# Edits to a minibinder against an XS domain-containing protein

A methionine on a target helix sits at the centre of this site, its flexible, nonpolar side chain lying within reach of two binder helices. The target is an XS domain-containing protein from Pentapetalae, possibly a single domain of it, and the binder is a 70-residue minibinder. All structures and binding changes described here are computed predictions rather than observations.

Target sequence: MWPPMVVIMNTQLEQDENEKWLGMGNQELLDNFKDYEKDVKARHSYGPKGHRGMSVLIFESSVVGYMEAERLNKHFENEGTDRDAWDQSLRRILYYPGGQRQLYGYMATKRDLDFFNQHCQGKSKLKFELVSYHERVVNELKQMNENNQQLIWYKNKIAKEQMHSKALEESFTLVSQRLRKE

Starting binder: SKQEKLIEQIEKIFNLVKIAASILNGEEVDDSKLPEAIERLKKMSDEELEKVLFELAAKRQRLFREFKRQ

A model of the two together, with the target as the first chain:
């Protein structure tokens, strides 16, 4: 699935004066994940009663972004706050003992994103592509081969600069030796 | 030098990615350079090997970005 996305649950806050649910803002949500990709984006699902308590983190459309999303998914699994904990808990823990909110999360699937988009239209809709691991592997190999030409260019440039620096050092040595003999 | 070490790491990782991809595709693999690493990769399931391939690709991409900053 591209871009890589992680679902974050329990992001609904309180109702406002119109009985619409409020939710965590983008920065408030993202502040919980500072140790991950710097440019992660947040989106929130809304419906007729306001915030639906479902948000997504959108990672970079790259292998780095995928691995960061997977690292976050693994974090939720290790903490016991993953999809199974959210779906099967009869008494979810919504707050830590200090009053800090307990977030749940898991790697997004097509079904999750279809649910997220249930009340969205047009530009509000999350856009994604389904790509198999095999297709992604092929595309990464192609991309790596292409940027390997950039690496070859950099290797040649460094070698040229080292040759130039060596030639300058040799010239300076010869000049210095001449001045001392005088 | 730091730049030359980064280049070596990037190239080594790319070679491992190519080897992992070849094993996934059932292709013949030249194991003369990295026999121990290739043996470990051959023991993996296809799912494990795909995850390792992505981990290596991400590591290479991070190193390449670091190299370009210098």
């Amino acid at each position: 699935m591209w871009p890589p996305m992680v679902v974050i649950m329990n992001t609904q806050l309180e109702q406002d004066e119109n009985e619409k649910w409020l939710g965590m803002g983008n920065q408030e949500l993202l502040d919980n994940f500072k140790d991950y990709e710097k440019d992660v984006k947040a989106r929130h699902s809304y419906g007729p009663k306001g915030h639906r308590g479902m948000s997504v983190l959108i990672f970079e459309s790259s292998v780095v972004g995928y691995m960061e999303a997977e690292r976050l998914n693994k974090h939720f699994e290790n903490e016991g706050t993953d999809r199974d904990a959210w779906d099967q808990s009869l008494r979810r823990i919504l707050y830590y003992p200090g009053g800090q909110r307990q977030l749940y999360g898991y790697m997004a699937t097509k079904r999750d994103l279809d649910f997220f988009n249930q009340h969205c239209q047009g530009k509000s809709k999350l856009k994604f592509e389904l790509v198999s691991y095999h297709e992604r592997v092929v595309n990464e190999l192609k991309q790596m081969n292409e940027n390997n030409q950039q690496l070859i260019w950099y290797k040649n440039k460094i070698a040229k600069e080292q040759m130039h620096s060596k030639a300058l050092e040799e010239s300076f040595t010869l000049v210095s030796q001449r001045l001392r003999k005088e | 030098s730091k730049q030359e070490k980064l280049i070596e790491q990037i190239e080594k990782i790319f070679n491992l990615v190519k080897i992992a991809a070849s094993i996934l595709n059932g292709e013949e693999v030249d194991d003369s350079k990295l026999p121990e690493a290739i043996e470990r990769l051959k023991k993996m399931s296809d799912e494990e090997l795909e995850k390792v391939l992505f981990e290596l690709a991400a590591k290479r991409q991070r190193l390449f970005r670091e190299f370009k900053r210098q």

Binder helix 1 runs along the target from Leu141 to Gln162, passing the central Met144. Binder helix 3 follows the target from Tyr133 to Ile158 and also covers a nonpolar target patch of Val63, Val64 and Met67. Each trial edits the best design so far, called the parent, and is compared with it.

Trial 1. One would expect the K18E/N25Y variant to bind far more weakly than the parent. Neither helix 1 position has a steady target contact beforehand, and the variant cannot be placed reliably on the target. The edits reverse a charge and add a bulky ring, but the contacts do not explain the loss. The parent stays.

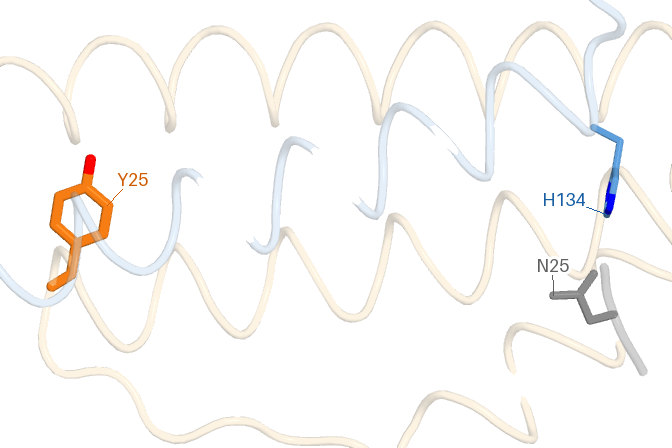
N25Y overlaid on the parent's pose near target His134, with the old side chain gray, the new one orange and the target residue blue. Here and below, any dashes link polar atoms that lie close in one sampled model; the description keeps to bonds found in a majority of the models.

Trial 2. The binder bearing F54L, Q61E and R62L is predicted to engage the target more tightly than the parent does. On helix 3, Leu54 keeps the phenylalanine's contacts with target Val63, Tyr133 and Arg136 and adds Val137 and Glu140. Binder Glu61 and Leu62 still rest against target Val64, although position 61 gives up a hydrogen bond to its backbone and position 62 a salt bridge with target Glu68. Leucine may fit these largely nonpolar surfaces better, but no single edit can be credited. All three carry forward.

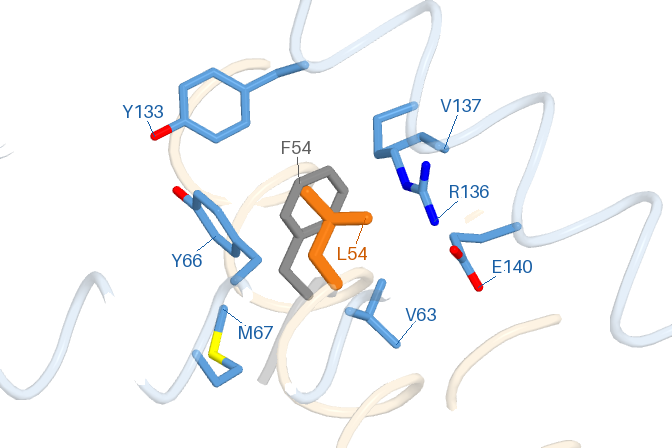
F54L among target Val63, Tyr133, Arg136, Val137 and Glu140.

Trial 3. Variant D31P/E50Q/R65A behaves in the model as a severely compromised binder. In the parent, loop residue Asp31 makes no lasting contact, while on helix 3 Glu50 lies against target Tyr133 and Val137 and Arg65 pairs with target Glu60. The variant has no dependable bound structure. Removal of that salt bridge or proline's restriction of the loop could be responsible, and the edits are dropped.

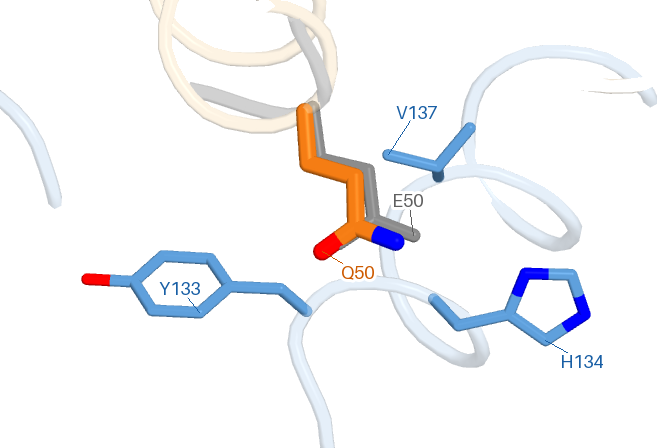
E50Q overlaid on the parent's pose, with target Tyr133, His134 and Val137.

Trial 4. The prediction is that I10V and E11K together greatly weaken binding. On the parent's helix 1, Ile10 contacts target Leu151 and Glu11 forms a salt bridge with target Lys155. No convincing complex emerges for the variant. Valine shortens a nonpolar side chain and lysine would set two positive charges side by side, either of which might hurt. The parent is retained.

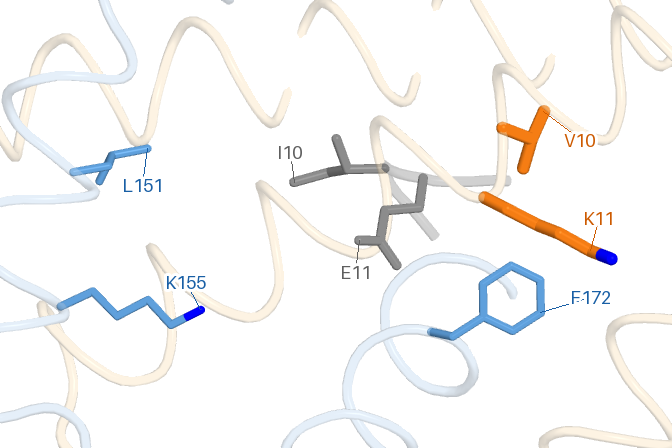
E11K and I10V with target Leu151, Lys155 and Phe172.

Trial 5. For the V17Y/E50Q variant, predicted binding improves. On helix 1, Val17 reaches only target Met144, whereas Tyr17 spans both Leu141 and Met144. On helix 3, Gln50 keeps target Tyr133 but loses Val137. Other contacts shift too, including a new hydrogen bond from binder Gln3 to target Tyr154. The larger ring plausibly covers more nonpolar surface, though its effect is not isolated. Both edits enter the parent.

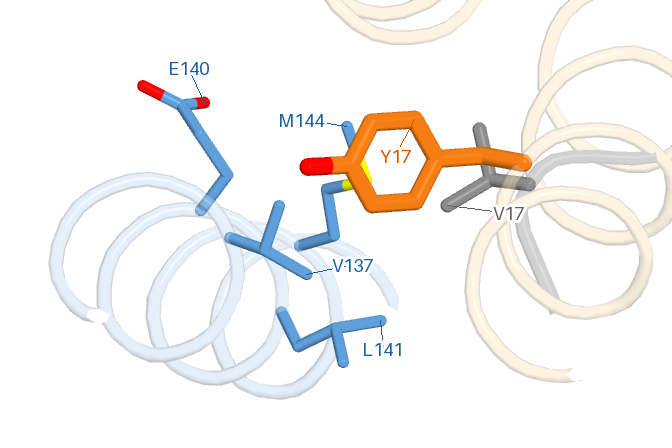
V17Y beside target Val137, Glu140, Leu141 and Met144.

Trial 6. With Y17I, R60Y and L62R, the computed result is much worse binding. The parent's Tyr17 covers target Leu141 and Met144; on helix 3, its Arg60 lies along target Met144 and hydrogen-bonds to that residue's backbone, and its Leu62 meets target Val64. The variant's placement is uncertain. Changing two side chains around the methionine may disrupt the centre of the interface. None of the edits is kept.

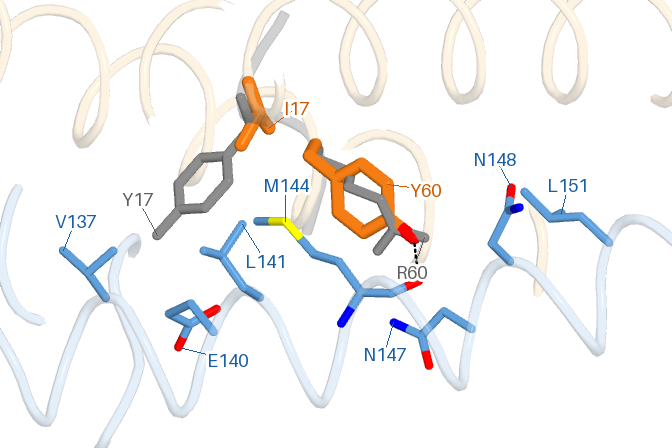
R60Y and Y17I with target Leu141, Met144, Asn147 and their neighbours.

Trial 7. One would expect the N25T/Q50I/A57Y variant to hold the target far less tightly than the parent. Beforehand, binder Asn25 grazes target His134, binder Gln50 contacts target Tyr133, and Ala57 on helix 3 sits against target Val63. No reliable bound arrangement remains. A tyrosine may be too large for the space that alanine occupies, although the other edits could contribute. The parent stands.

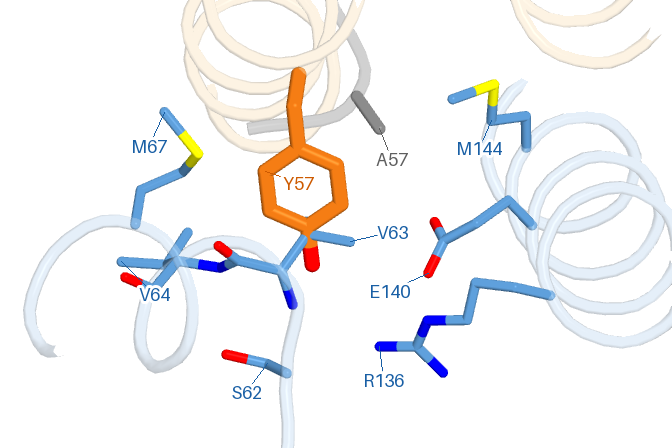
A57Y overlaid on the parent's pose, near target Val63, Glu140 and Met144.

Trial 8. The binder bearing Y17K and A58P is modelled as engaging the target much less tightly than the parent does. The edits replace the ring that covers target Leu141 and Met144 and the helix 3 alanine that meets target Val63 and Met67, and the variant's contacts cannot be assigned. Lysine brings charge to a nonpolar surface and proline tends to break helices, so both are plausible causes. Neither carries forward.

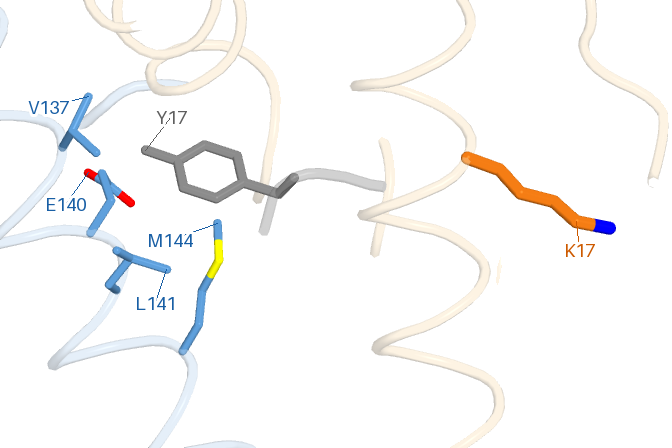
Y17K overlaid on the parent's pose, with target Val137, Glu140, Leu141 and Met144.

Trial 9. Variant E4V/A21F behaves in the model as an improved binder. On helix 1, Ala21 only brushes target Val137, whereas Phe21 settles against Val137, Val138 and Leu141. Binder Val4 keeps the contact with target Ile158 but loses the glutamate's hydrogen bond to Gln162. Nearby, binder Phe14 now reaches target Leu141, and binder Tyr17 hydrogen-bonds to the backbone of target Val137. Fuller coverage of this hydrophobic patch is a likely explanation, though the edits are not tested separately. The variant becomes the parent.

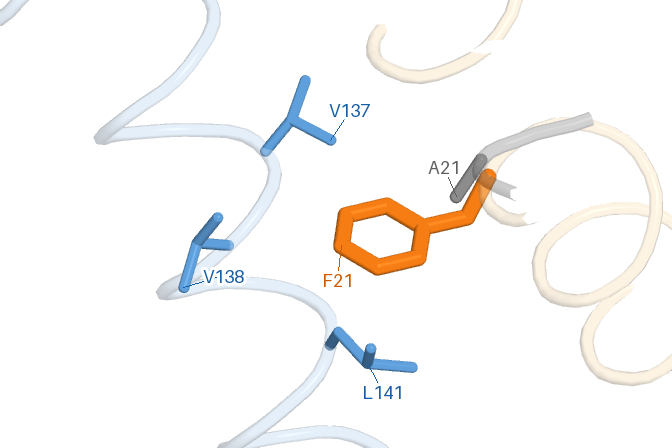
A21F with target Val137, Val138 and Leu141.

Trial 10. The expectation is that E11N and K68Y together leave binding about unchanged. Binder Asn11 loses the salt bridge with target Lys155 and only skims Asn148. On helix 3, Lys68 has a marginal contact with target Gln150, whereas Tyr68 hydrogen-bonds to it and lies against target Tyr154. The gain may offset the loss, or both may be minor. The parent is kept.

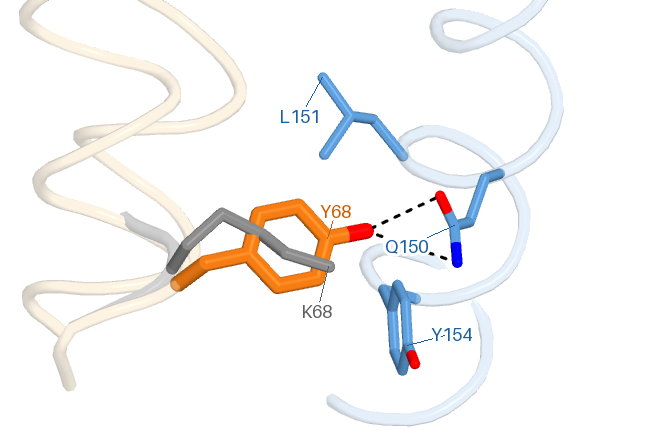
K68Y with target Gln150, Leu151 and Tyr154.

Trial 11. For the F14L/Y17K/L24A variant, predicted binding deteriorates sharply. On the parent's helix 1, Phe14 contacts target Leu141, Met144, Asn145 and Asn148, Tyr17 shares the leucine and methionine, and Leu24 just reaches target His134. The variant finds no trustworthy position on the target. Removing two aromatic rings probably strips much of the cover from the central nonpolar surface. The edits are discarded.

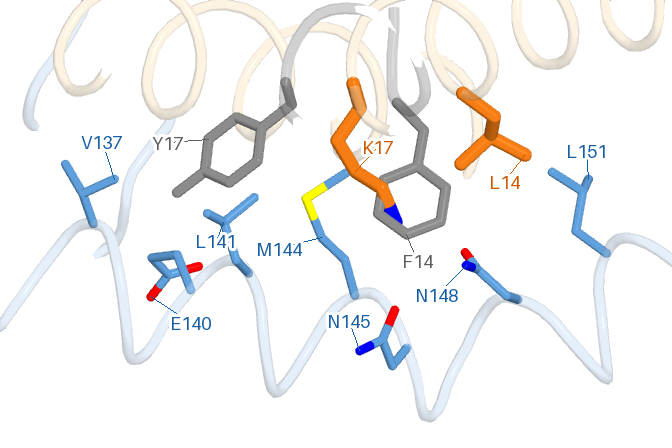
Y17K and F14L near target Leu141, Met144, Asn145 and Asn148.

Trial 12. With Y17I, F21A and A57I, modelled binding is far worse. Binder Ile17 keeps only target Met144, losing Leu141 and the backbone hydrogen bond to Val137, and binder Ala21 has no stable contact. Binder Ile57 adds target Val137 and Met144 to the alanine's contacts with Val63 and Glu140. That extra packing apparently cannot replace the two rings, and may itself crowd the interface. The parent remains.

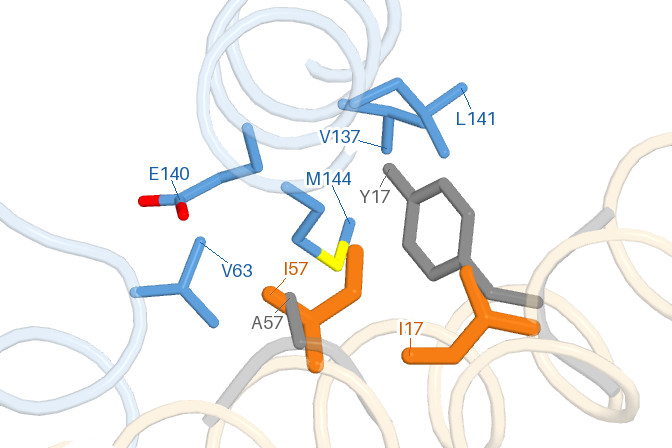
A57I and Y17I with target Val63, Val137, Glu140, Leu141 and Met144.

Trial 13. One would expect the A58G/L62A variant to bind much more weakly than the parent. Binder Ala58 rests on target Val63 and Met67, and binder Leu62 on target Val64; their smaller replacements make only glancing contact with this patch. The likely cost is lost hydrophobic packing, and glycine may also destabilize helix 3. Both edits are dropped.

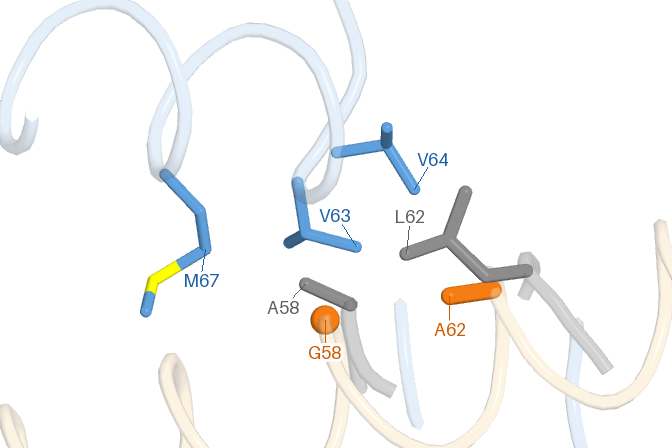
A58G and L62A with target Val63, Val64 and Met67.

Trial 14. The binder bearing F21Y, L53W and R60E is predicted to engage the target far less tightly than the parent does. The parent's Phe21 and helix 3 Leu53 both contact target Val137, while its Arg60 lies along target Met144 and hydrogen-bonds to Asn147. The variant yields no reliable complex. A hydroxyl on a nonpolar patch, an oversized tryptophan or a negative charge near target Glu140 could each be at fault. The parent stays.

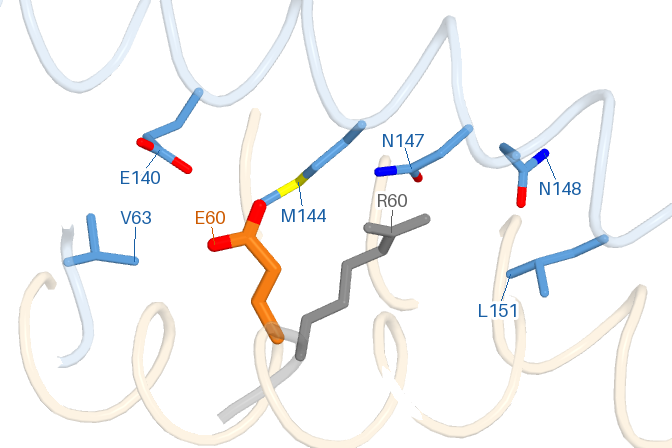
R60E overlaid on the parent's pose, near target Glu140, Met144 and Asn147.

Trial 15. Variant E8Y/Y17I is computed to be a badly compromised binder. On helix 1, Glu8 merely grazes target Lys155, and Tyr8 makes no consistent contact. Binder Ile17 again retains target Met144 but loses Leu141 and the hydrogen bond to Val137, and binder Phe14 also loses target Leu141. Because position 8 is peripheral, the contacts point toward the missing Tyr17, although an effect of E8Y cannot be excluded. Neither edit is kept.

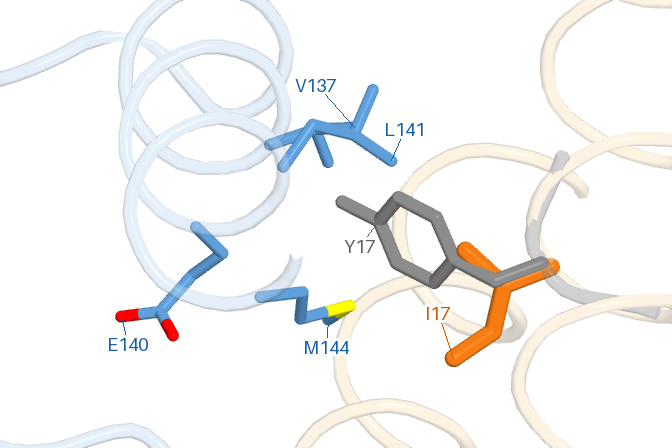
Y17I with target Val137, Glu140, Leu141 and Met144.

Trial 16. The prediction is that A58M and F64Q together weaken binding markedly. Binder Met58 keeps target Met67 but trades Val63 for Val64. Further along helix 3, Phe64 packs against target Asn147 and Leu151, which Gln64 scarcely reaches. A polar amide is probably a poor substitute for the ring, and methionine may fit less neatly than alanine. The parent is unchanged.

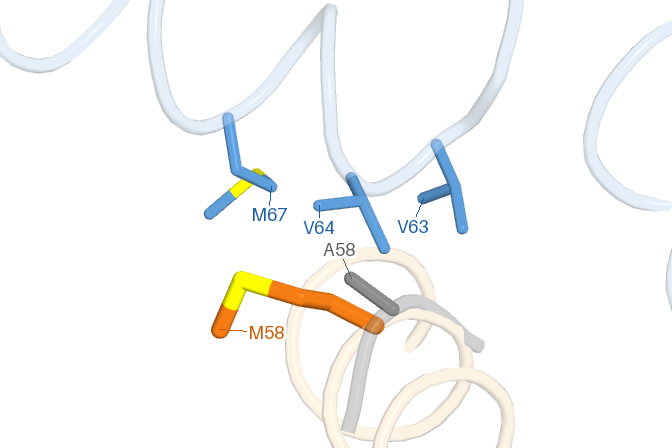
A58M with target Val63, Val64 and Met67.

Trial 17. For the F21N/L62F variant, expected binding falls steeply. In the parent, Phe21 covers target Val137, Val138 and Leu141, and Leu62 meets target Val64. The variant cannot be positioned with confidence. Small, polar asparagine seems ill suited to that hydrophobic patch, and the ring at position 62 could add a poor fit. The edits are not adopted.

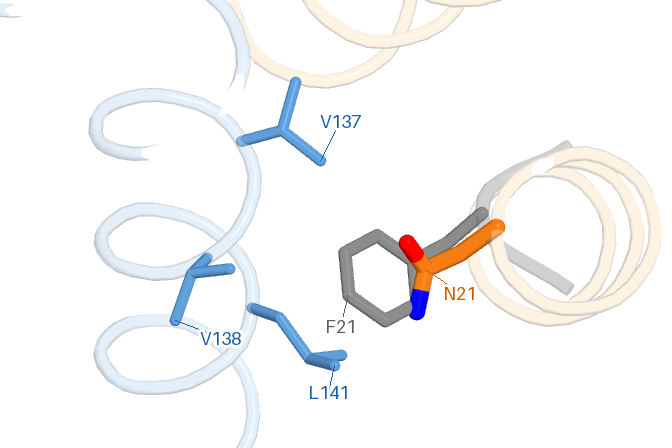
F21N with target Val137, Val138 and Leu141.

The best design overall is the variant from trial 9, which carries E4V, V17Y, A21F, E50Q, F54L, Q61E and R62L. It is predicted to bind far better than the starting design, and its interface is modelled with confidence.

Final binder: SKQVKLIEQIEKIFNLYKIAFSILNGEEVDDSKLPEAIERLKKMSDEELQKVLLELAAKRELLFREFKRQ

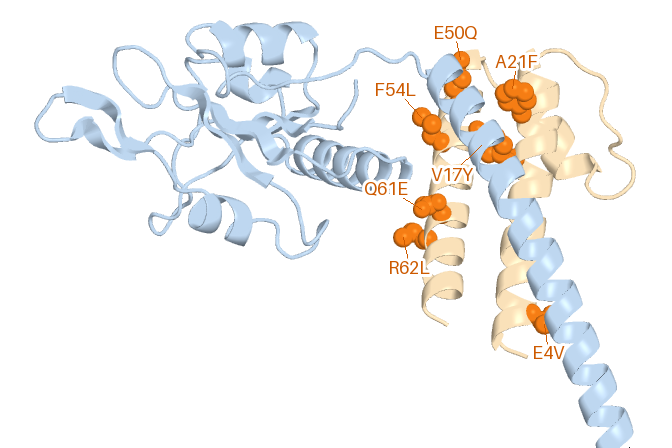
The whole final complex, with the target pale blue, the binder pale orange and the side chains that differ from the start as orange spheres.

The predictions favor a binder that covers the target's nonpolar surface with two helices, although every trial combines edits and the preference at each position is therefore an inference. On helix 1 they favor aromatic side chains: Phe14 and Tyr17 over target Leu141 and Met144, with the tyrosine also hydrogen-bonding to the backbone of target Val137, and Phe21 over target Val137, Val138 and Leu141. Binder Ile7 and Ile10 extend the packing to target Leu151. Binder Glu11 pairs with target Lys155, though asparagine is tolerated there alongside K68Y.

On helix 3 the predictions favor leucine at 54 and 62, alanine at 57 and 58 against target Val63, arginine at 60 beside target Met144 and Asn147, and phenylalanine at 64 against target Leu151. They argue against smaller or charged replacements for the helix 1 rings, bulky residues at binder positions 57 and 58, glycine or proline at 58, and charge reversals at binder positions 11 and 60.